The target was the flagellar motor protein MotB from Thalassospira.

Target sequence: MKAKLLAVVSAAAFLSACANMNIPGVREMADEGSAFDAALHQNYADLAQAEYDEADWSDARYFTNRSKTAAMGMDAGPQAIAERNLPEGSVAEVEVARADLMSALEAGGREKAASAAARAQTGFDCWLQELEENIQQEDIDNCRSAFYQALAIVQAELDTGPAPMAAMPMPVPMNVYFGFDSAAIDGKAMSVVDGIVEAYGRYEPKMISLVAYADRAGDAMYNDILAKSRVDAVVKALRDGGVPASKLAISISGEANVPVSTADGVPEQGNRVVTVTFEDGM

Starting minibinder sequence: MYEELKALLDIIQANLFDPYKGRPVIREALEKIKELNKDFYKVVLEKAKVKYEHALSKLEADGKIDPEDKEILESYFKEMLEYIDEELKK

Structure prediction before any mutation:
């Protein structure tokens, strides 16, 4: 009588991916939660992939687990500040920011602004991670800005924040930066892409010009292919965000036109960039 | 074949650190690159070597990663480095 059972289903293939950083497998998990959870699922997978591609294994594992939990509808909310070792000067701002985020989420933001709420939460967790690394101020500022931008959208949908103004003034040009020898879009670069997508919906430019730069040092063919792979990654991200392929114009600049890095926070290899420009026909 | 080399390099980059799919996928892509352009093949091998060496170094320095995951990744990176070193000797 005791059919005890059974079943150990053949989840063995999934369990054999016990590296705990099987990001492709996690992206393919079925969503069992809300629209908010489904957005978190993909956003955390994006963060996990960015950390994995930079060989930041512990954070890759952390965000992979957050992605899995979100797919299951069981997300635990923005990362607790105590889980990160933050610079003292940042703690007060981050505490207030987390409280404001939690207030917006609990006031119905998850339901009324699911995508923006998910971006705010993942932007907050990105900001915590970048503050703990405390290496590149530009990366910290990108995650911080992505967080506040998304939170403002949630608050506007809840009618609880400052009146939104042109929430995304069109910066010209907009830069998507890549890691060394990589064409992967990390969480910081994805924040820029999300801003471009929002600006596209607002300004409806005639054309969007994307320029990648091939490094002049090293193997010319390899560098040119890498630049093309970078612009292709940005194109895919923009198309996934709803920008029509017919609006995108692509070019590779391989010569003396490379951007020159001259300041702190601007890498000497500033050629690891795709520059995005809205063309108004004027 | 420029577009074919790009497609093969994109495959390699997308799977570089996958300890389960990476070895067969990357080795197949590398073999095709070798058939298309032997000089480019060596460039790709050297670039992959640098990436695997860096990844392994960060793995050794990471005190927080689960021991099971560390063992899986370490074994994979060392195996790929051994393969790349053998190919570079040819």
């Amino acid at each position: 009588m005791k059919a005890k059972l059974l079943a150990v289903v053949s989840a063995a293939a999934f369990l054999s991916a016990c590296a705990n950083m099987n990001i492709p497998g996690v992206r393919e998990m079925a969503d069992e939660g809300s629209a908010f959870d489904a957005a978190l699922h993909q956003n955390y997978a994006d963060l996990a992939q960015a950390e994995y591609d930079e060989a930041d294994w512990s954070d890759a594992r952390y965000f992979t687990n957050r992605s899995k939990t979100a797919a299951m509808g069981m997300d635990a909310g923005p990362q607790a500040i105590a889980e990160r070792n933050l610079p003292e000067g940042s703690v007060a701002e981050v505490e207030v920011a987390r409280a404001d985020l939690m207030s917006a989420l609990e006031a119905g933001g998850r339901e009324k602004a699911a995508s923006a709420a998910a971006r705010a939460q993942t932007g907050f967790d990105c900001w915590l991670q970048e503050l703990e690394e405390n290496i590149q101020q530009e990366d910290i500022d990108n995650c911080r800005s992505a967080f506040y931008q998304a939170l403002a959208i949630v608050q506007a949908e809840l009618d609880t924040g400052p009146a939104p103004m042109a929430a995304m003034p069109m910066p010209v040009p907009m830069n998507v930066y890549f890691g060394f020898d990589s064409a992967a879009i990390d969480g910081k670069a994805m924040s820029v892409v999300d801003g471009i997508v929002e600006a596209y919906g607002r300004y409806e430019p005639k054309m969007i010009s994307l320029v990648a730069y091939a490094d002049r040092a090293g193997d010319a063919m390899y560098n040119d292919i890498l630049a093309k792979s970078r612009v292709d990654a940005v194109v895919k991200a923009l198309r996934d965000g709803g920008v029509p392929a017919s609006k995108l114009a692509i070019s590779i600049s391989g010569e003396a036109n490379v951007p020159v890095s001259t300041a702190d926070g601007v890498p000497e290899q500033g050629n690891r960039v795709v520059t995005v420009t809205f063309e108004d026909g004027m | 074949m420029y577009e074919e080399l790009k497609a093969l390099l994109d495959i390699i980059q997308a799977n570089l650190f996958d300890p389960y799919k990476g070895r067969p996928v990357i080795r197949e892509a590398l073999e095709k690159i070798k058939e298309l352009n032997k000089d480019f093949y060596k460039v790709v091998l050297e670039k992959a070597k640098v990436k695997y060496e860096h990844a392994l170094s960060k793995l050794e320095a990471d005190g927080k990663i689960d021991p099971e995951d560390k063992e899986i990744l370490e074994s994979y990176f060392k195996e790929m480095l051994e393969y790349i070193d053998e190919e570079l000797k040819k």

All structures and outcomes described here were computed, and none was measured in an experiment.

The first step made two replacements in the binder, F17L and E68K. Phe17, in a loop, lay against the target's Tyr52 and Trp57, while Glu68 in helix 4 had no lasting contact. Predicted binding was about the same, so the starting design remained the running best. Leu17 kept a backbone hydrogen bond to Tyr52 and traded Trp57 for the target's Asp53, perhaps an even exchange.

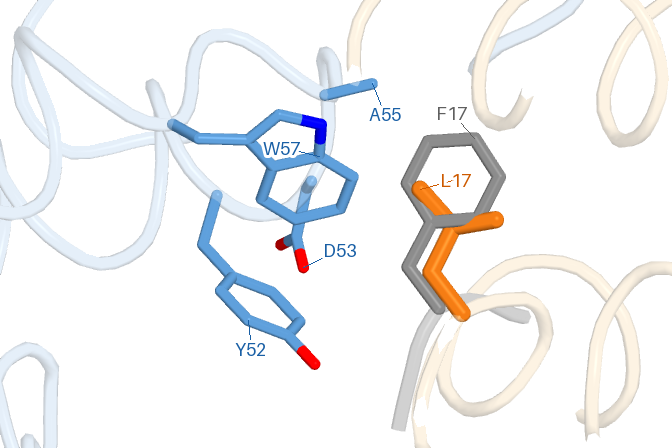
F17L, with the old side chain in gray, the new one in orange, and target residues Tyr52, Asp53, Ala55 and Trp57 in blue. Only one of the repeated predictions is pictured each time, with dashes for its possible hydrogen bonds; the discussion ignores those that don't recur across predictions.

Next came K47H in helix 3, where the lysine had rested against the target's Asp181 and Tyr222. This design was predicted to bind far more tightly and became the running best. His47 kept both contacts and added a hydrogen bond to Asp181. Its compact ring probably held a donor toward the carboxylate more steadily than the flexible lysine had.

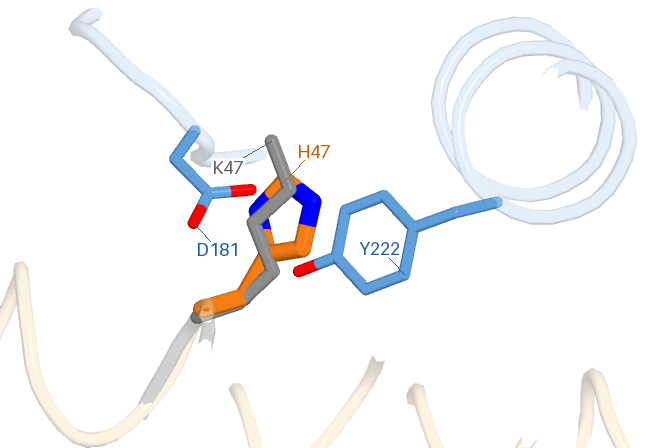
K47H beside target residues Asp181 and Tyr222.

Step three paired L9E with I72A. Leu9, in helix 1, touched the target's Tyr222 and Ile225; Ile72, in helix 4, had no regular partner. The variant was predicted to bind far more weakly and was dropped. Glu9 reached Ile225 but lost Tyr222. A charge on this hydrophobic patch was a plausible cause, although shortening Ile72 may also have mattered.

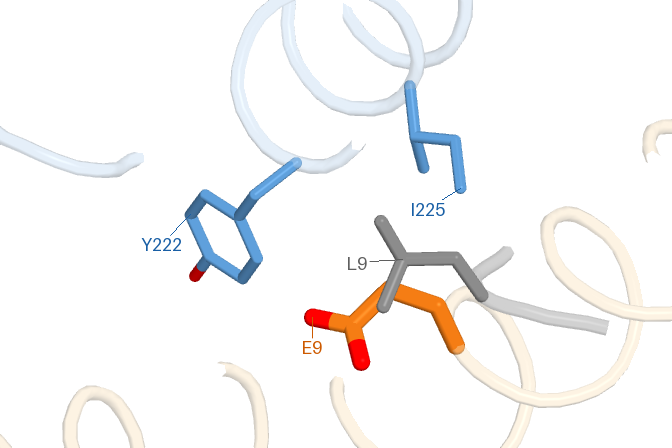
L9E with target residues Tyr222 and Ile225.

Step four combined Y2K, V50I, K51E and K64R. In helix 1, Tyr2 hydrogen-bonded to the target's Asp224 and leaned on Ile225, while Lys51 in helix 3 bonded to the backbone of target Asp181. Val50 and Lys64 only grazed the target. Much weaker binding was predicted, and the running best stood. The variant could not be placed reliably, leaving no contacts to interpret. Repulsion between Glu51 and Asp181 was one possibility.

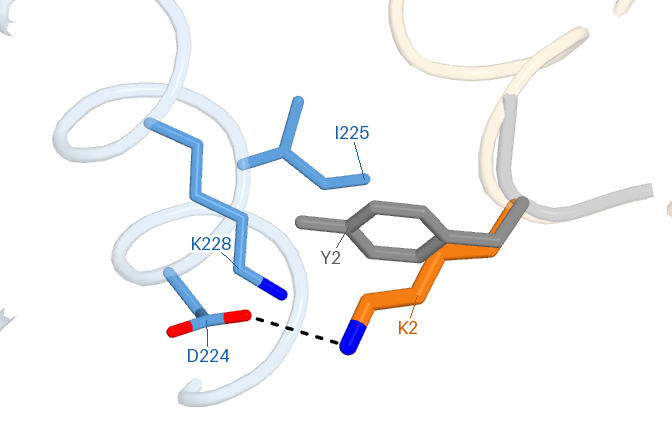
Y2K near target residues Asp224, Ile225 and Lys228.

H47W, K51R, K64S and I72A followed together. His47 and Lys51 both hydrogen-bonded to the target's Asp181, whereas Lys64 and Ile72 made little or no contact. This set too was predicted to bind far more weakly and was discarded. No dependable binding arrangement emerged. Bulkier side chains may have crowded the Asp181 loop, but no single replacement could be blamed.

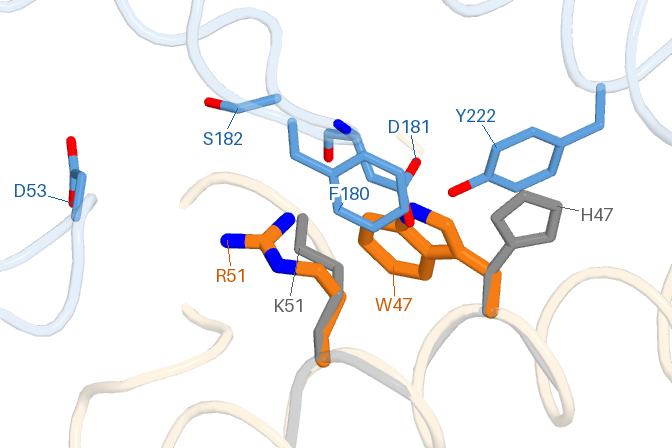
H47W and K51R, laid onto the earlier design's pose, near target residues Phe180, Asp181, Ser182 and Tyr222.

Step six introduced Y2F, F40Y, A55E and L59F. Tyr2 met the target's Asp224 and Ile225, and Phe40 in helix 3 covered its Met221, Tyr222 and Ile225. Farther along that helix, the binder's Ala55 and Leu59 lay against target Trp57. Predicted binding weakened sharply, and none was kept. The binder sat differently: Phe2 spread along the target helix from Tyr222 to Ser229, Tyr40 hydrogen-bonded to its Ser229 and Asp232, and Glu55 and Phe59 had no stable contact. The new bonds apparently could not offset what was lost around Trp57 and Met221.

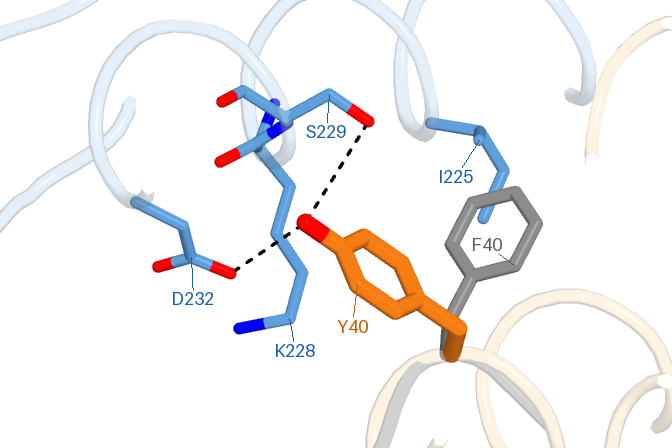
F40Y, with the old binder laid onto the new pose, beside target residues Ile225, Lys228, Ser229 and Asp232.

Step seven changed helix 1 with Y2V and K6Q. Tyr2 had contacted the target's Asp224 and Ile225, while Lys6 lay along its Ile225 and Lys228 and formed a salt bridge with Asp232. The pair was predicted to bind more tightly, and both were carried forward. Val2 kept only Ile225, but Gln6 hydrogen-bonded to the target's Lys228, Ser229 and Asp232. An amide can both donate and accept hydrogen bonds, which may have suited this patch of mixed charge, though K6Q was never tested alone. Elsewhere, the binder's Gln13 gained a bond to the backbone of target Ala183, and binder Ala55 left target Trp57.

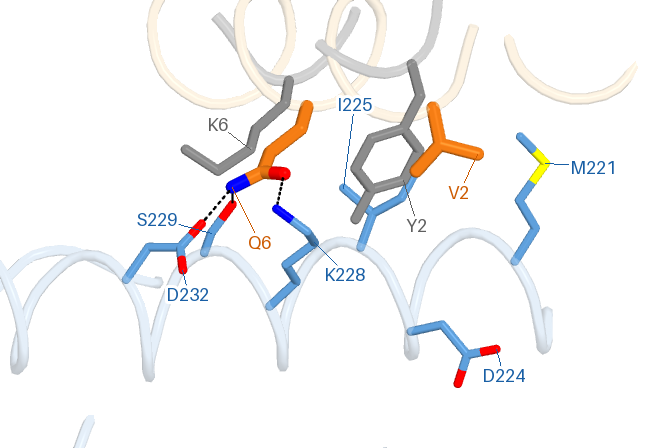
K6Q and Y2V along target residues Asp224, Ile225, Lys228, Ser229 and Asp232.

In step eight, F40V accompanied the loop replacements D62S, K64E and D66I. Phe40 covered the target's Met221, Tyr222 and Ile225. Asp62 bonded to the backbone of target Ser58, Lys64 brushed target Arg61, and Asp66 touched target Asn20. The prediction was for much weaker binding, so the running best was unchanged. Val40 fell short of Ile225, Ser62 touched target Trp57 without the old hydrogen bond, and Ile66 found no partner. Thinner hydrophobic cover and lost polar contacts could both have contributed.

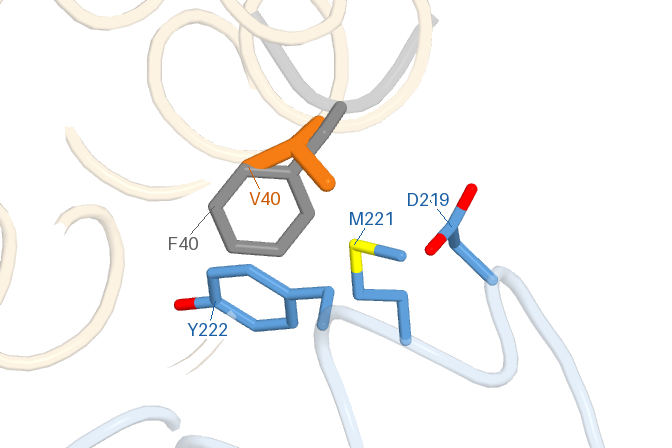
F40V, with the old binder laid onto the new pose, near target residues Asp219, Met221 and Tyr222.

Step nine tried V2F and D69E. Val2 touched only the target's Ile225; Asp69, in helix 4, met its Cys18 and bonded to the backbone of its Ala19 and Asn20. Predicted binding hardly moved, and the pair was set aside. Phe2 extended to target Asp224 and Lys228, while Glu69 kept the Asn20 bond and touched target Met21 but lost Cys18 and Ala19. Gains and losses may have cancelled.

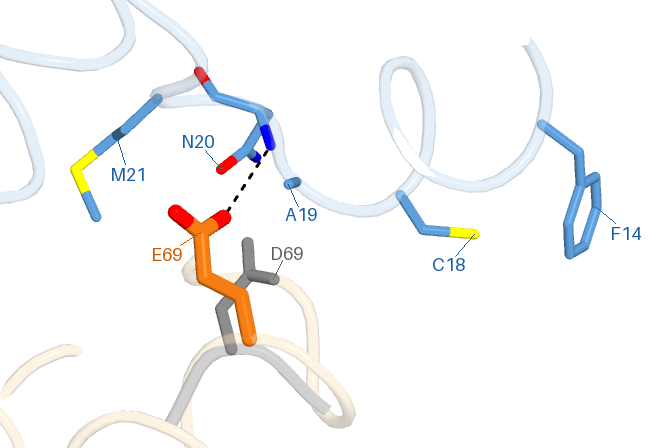
D69E beside target residues Cys18, Ala19, Asn20 and Met21.

Step ten repeated V2F and D69E and added P19V and K58T. The loop residue Pro19 skimmed the target's Tyr52, and Lys58 in helix 3 touched target Ala55 and formed a salt bridge with target Asp56. This combination was predicted to bind more tightly, and all four entered the running best. Thr58 hydrogen-bonded to the target's Ala55 backbone and to Trp57, while Val19 stayed marginal. Phe2 sat as in step nine, and Glu69 now bonded to target Asn20 and the backbone of Asn20 and Met21. Comparison with step nine pointed to the added pair, alone or in concert with the others, and threonine's short, hydroxyl-bearing side chain seemed the likelier contributor.

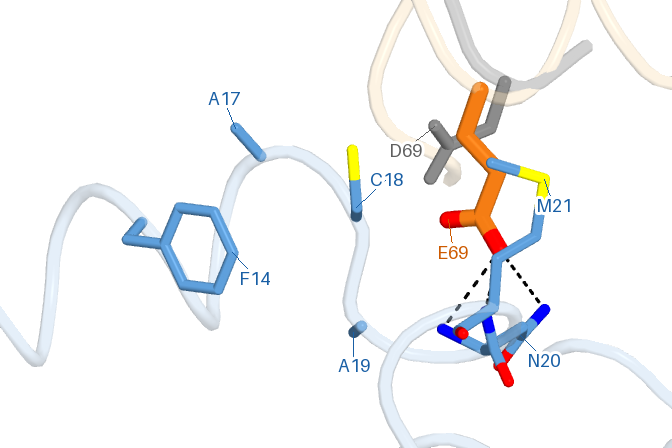
D69E among target residues Ala17, Cys18, Ala19, Asn20 and Met21.

Step eleven was the single replacement L73W in helix 4, where leucine nestled against the target's Tyr52 and Trp57. The variant was predicted to bind more weakly and was not kept. Trp73 made no lasting contact, the binder shifted, and its Phe17 lost hold of Tyr52. The indole was probably too large for the space leucine had filled.

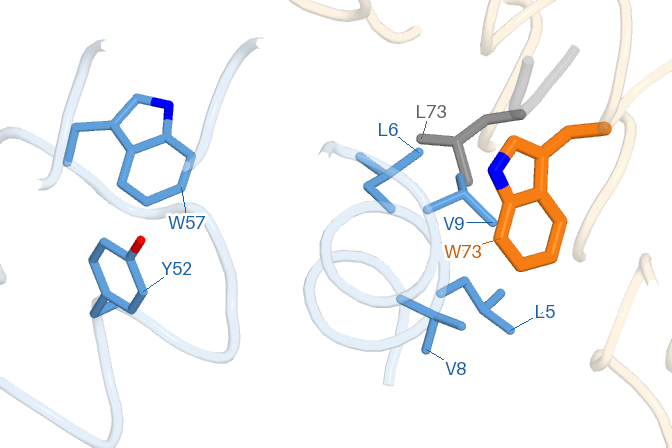
L73W with target residues including Tyr52 and Trp57.

Step twelve joined two reversions, H47K and T58K, with I65L and F77I. His47 bonded to target Asp181, and Thr58 to target Ala55 and Trp57. Ile65, in a loop, and Phe77, in helix 4, both pressed on that tryptophan. Modelled binding was far weaker, and the running best held. Lys47 lost its hydrogen bond, Lys58 regained the salt bridge to target Asp56 but gave up Trp57, and Ile77 scarcely reached the ring, though Leu65 still did. Step two suggested that losing His47 was costly, and a looser grip on Trp57 may have added to it.

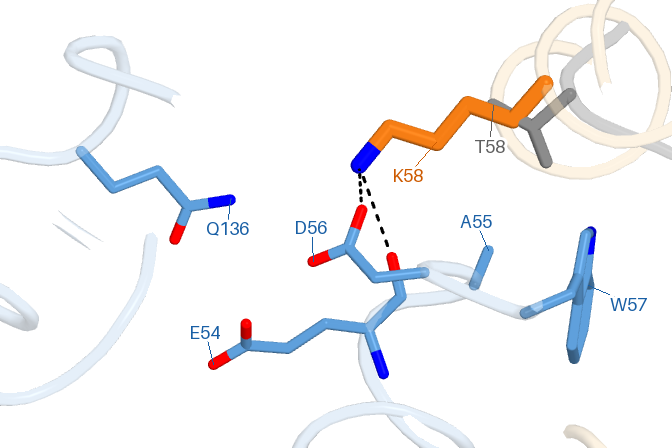
T58K near target residues Glu54, Ala55, Asp56 and Trp57.

E69P was then tried alone, at the glutamate that touched the target's Cys18 and hydrogen-bonded to its Asn20 and Met21. It was predicted to bind more weakly, so Glu69 stayed. Pro69 merely rested on target Ala17 and Cys18. Proline's side chain cannot form hydrogen bonds, which likely explained the loss, and it may also have strained helix 4.

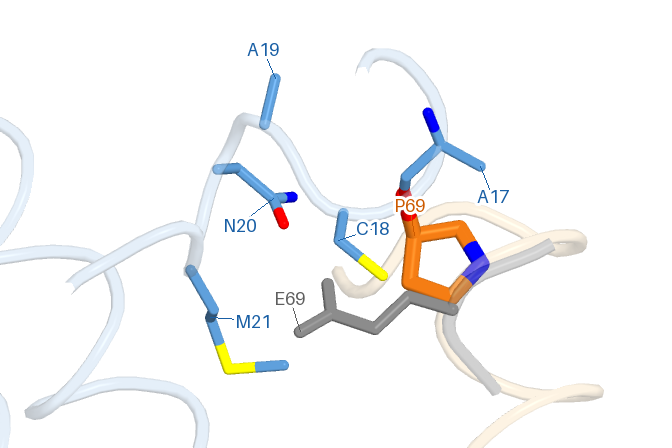
E69P beside target residues Ala17 through Met21.

Step fourteen combined K51V and E69F. Lys51 bonded to the backbone of target Asp181, and Glu69 to target Asn20 and Met21. Predicted affinity fell steeply, and neither was retained. Val51 hardly reached Asp181, while Phe69 touched the target's Ala17, Cys18, Met21 and Tyr52 without hydrogen bonds. Broader nonpolar contact seemed a poor substitute for polar links at the two sites.

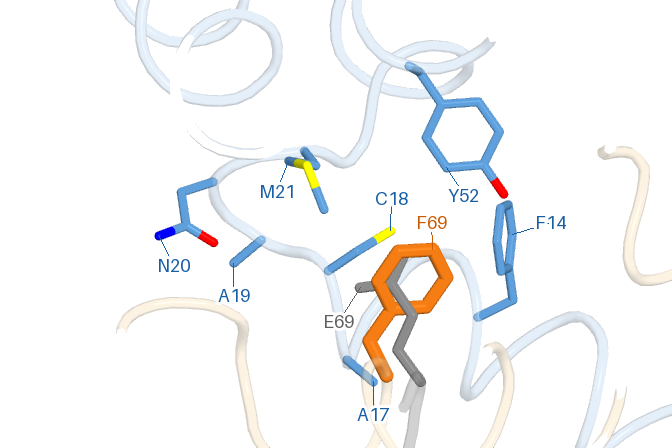
E69F with target residues Ala17 through Met21 and Tyr52.

Step fifteen made F2M and E69N. Phe2 spanned the target's Asp224, Ile225 and Lys228, and Glu69 engaged its Cys18, Asn20 and Met21. The pair was predicted to bind more weakly and was left behind. Met2 retained only Ile225, and Asn69 only Cys18. A short, neutral amide may have held the target's backbone less well than a carboxylate, though the lost aromatic ring could also have counted.

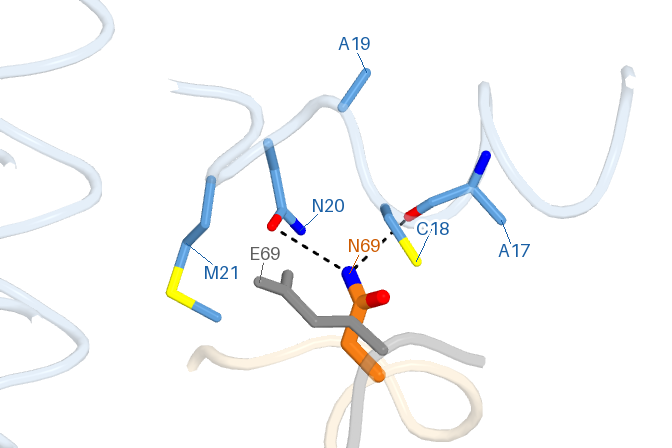
E69N near target residues Cys18, Asn20 and Met21.

The overall best was the design from step ten, carrying Y2F, K6Q, P19V, K47H, K58T and D69E. It was predicted to bind far more tightly than the starting design, with a confidently modelled interface.

Final sequence: MFEELQALLDIIQANLFDVYKGRPVIREALEKIKELNKDFYKVVLEHAKVKYEHALSTLEADGKIDPEEKEILESYFKEMLEYIDEELKK

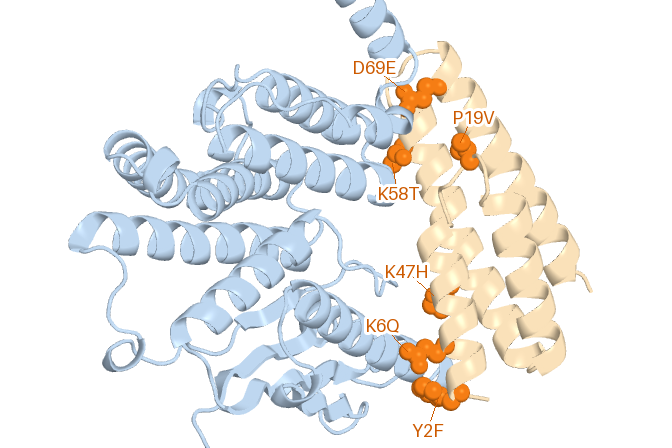
The whole final complex, with the target in pale blue, the binder in pale orange, and side chains that differ from the start as orange spheres.

Along the target helix from Met221 to Asp232, the predictions favored hydrophobic binder residues at positions 2, 9 and 40, with a hydrogen-bonding glutamine at 6. At target Asp181 they favored donors: the binder's His47, the clearest single gain, and Lys51. Around target Tyr52 and Trp57, they favored a close-fitting nonpolar cluster of binder Phe17, Leu59, Ile65, Leu73 and Phe77, with Thr58 supplying hydrogen bonds. Facing target Asn20 and Met21, they favored a carboxylate at binder position 69.

The predictions argued most directly against tryptophan at binder position 73 and proline at 69. With less certainty, because these replacements came in groups, they also disfavored a charge at 9, a small side chain at 40 or 77, any of the tested departures from His47 or Lys51, and other neutral residues at 69.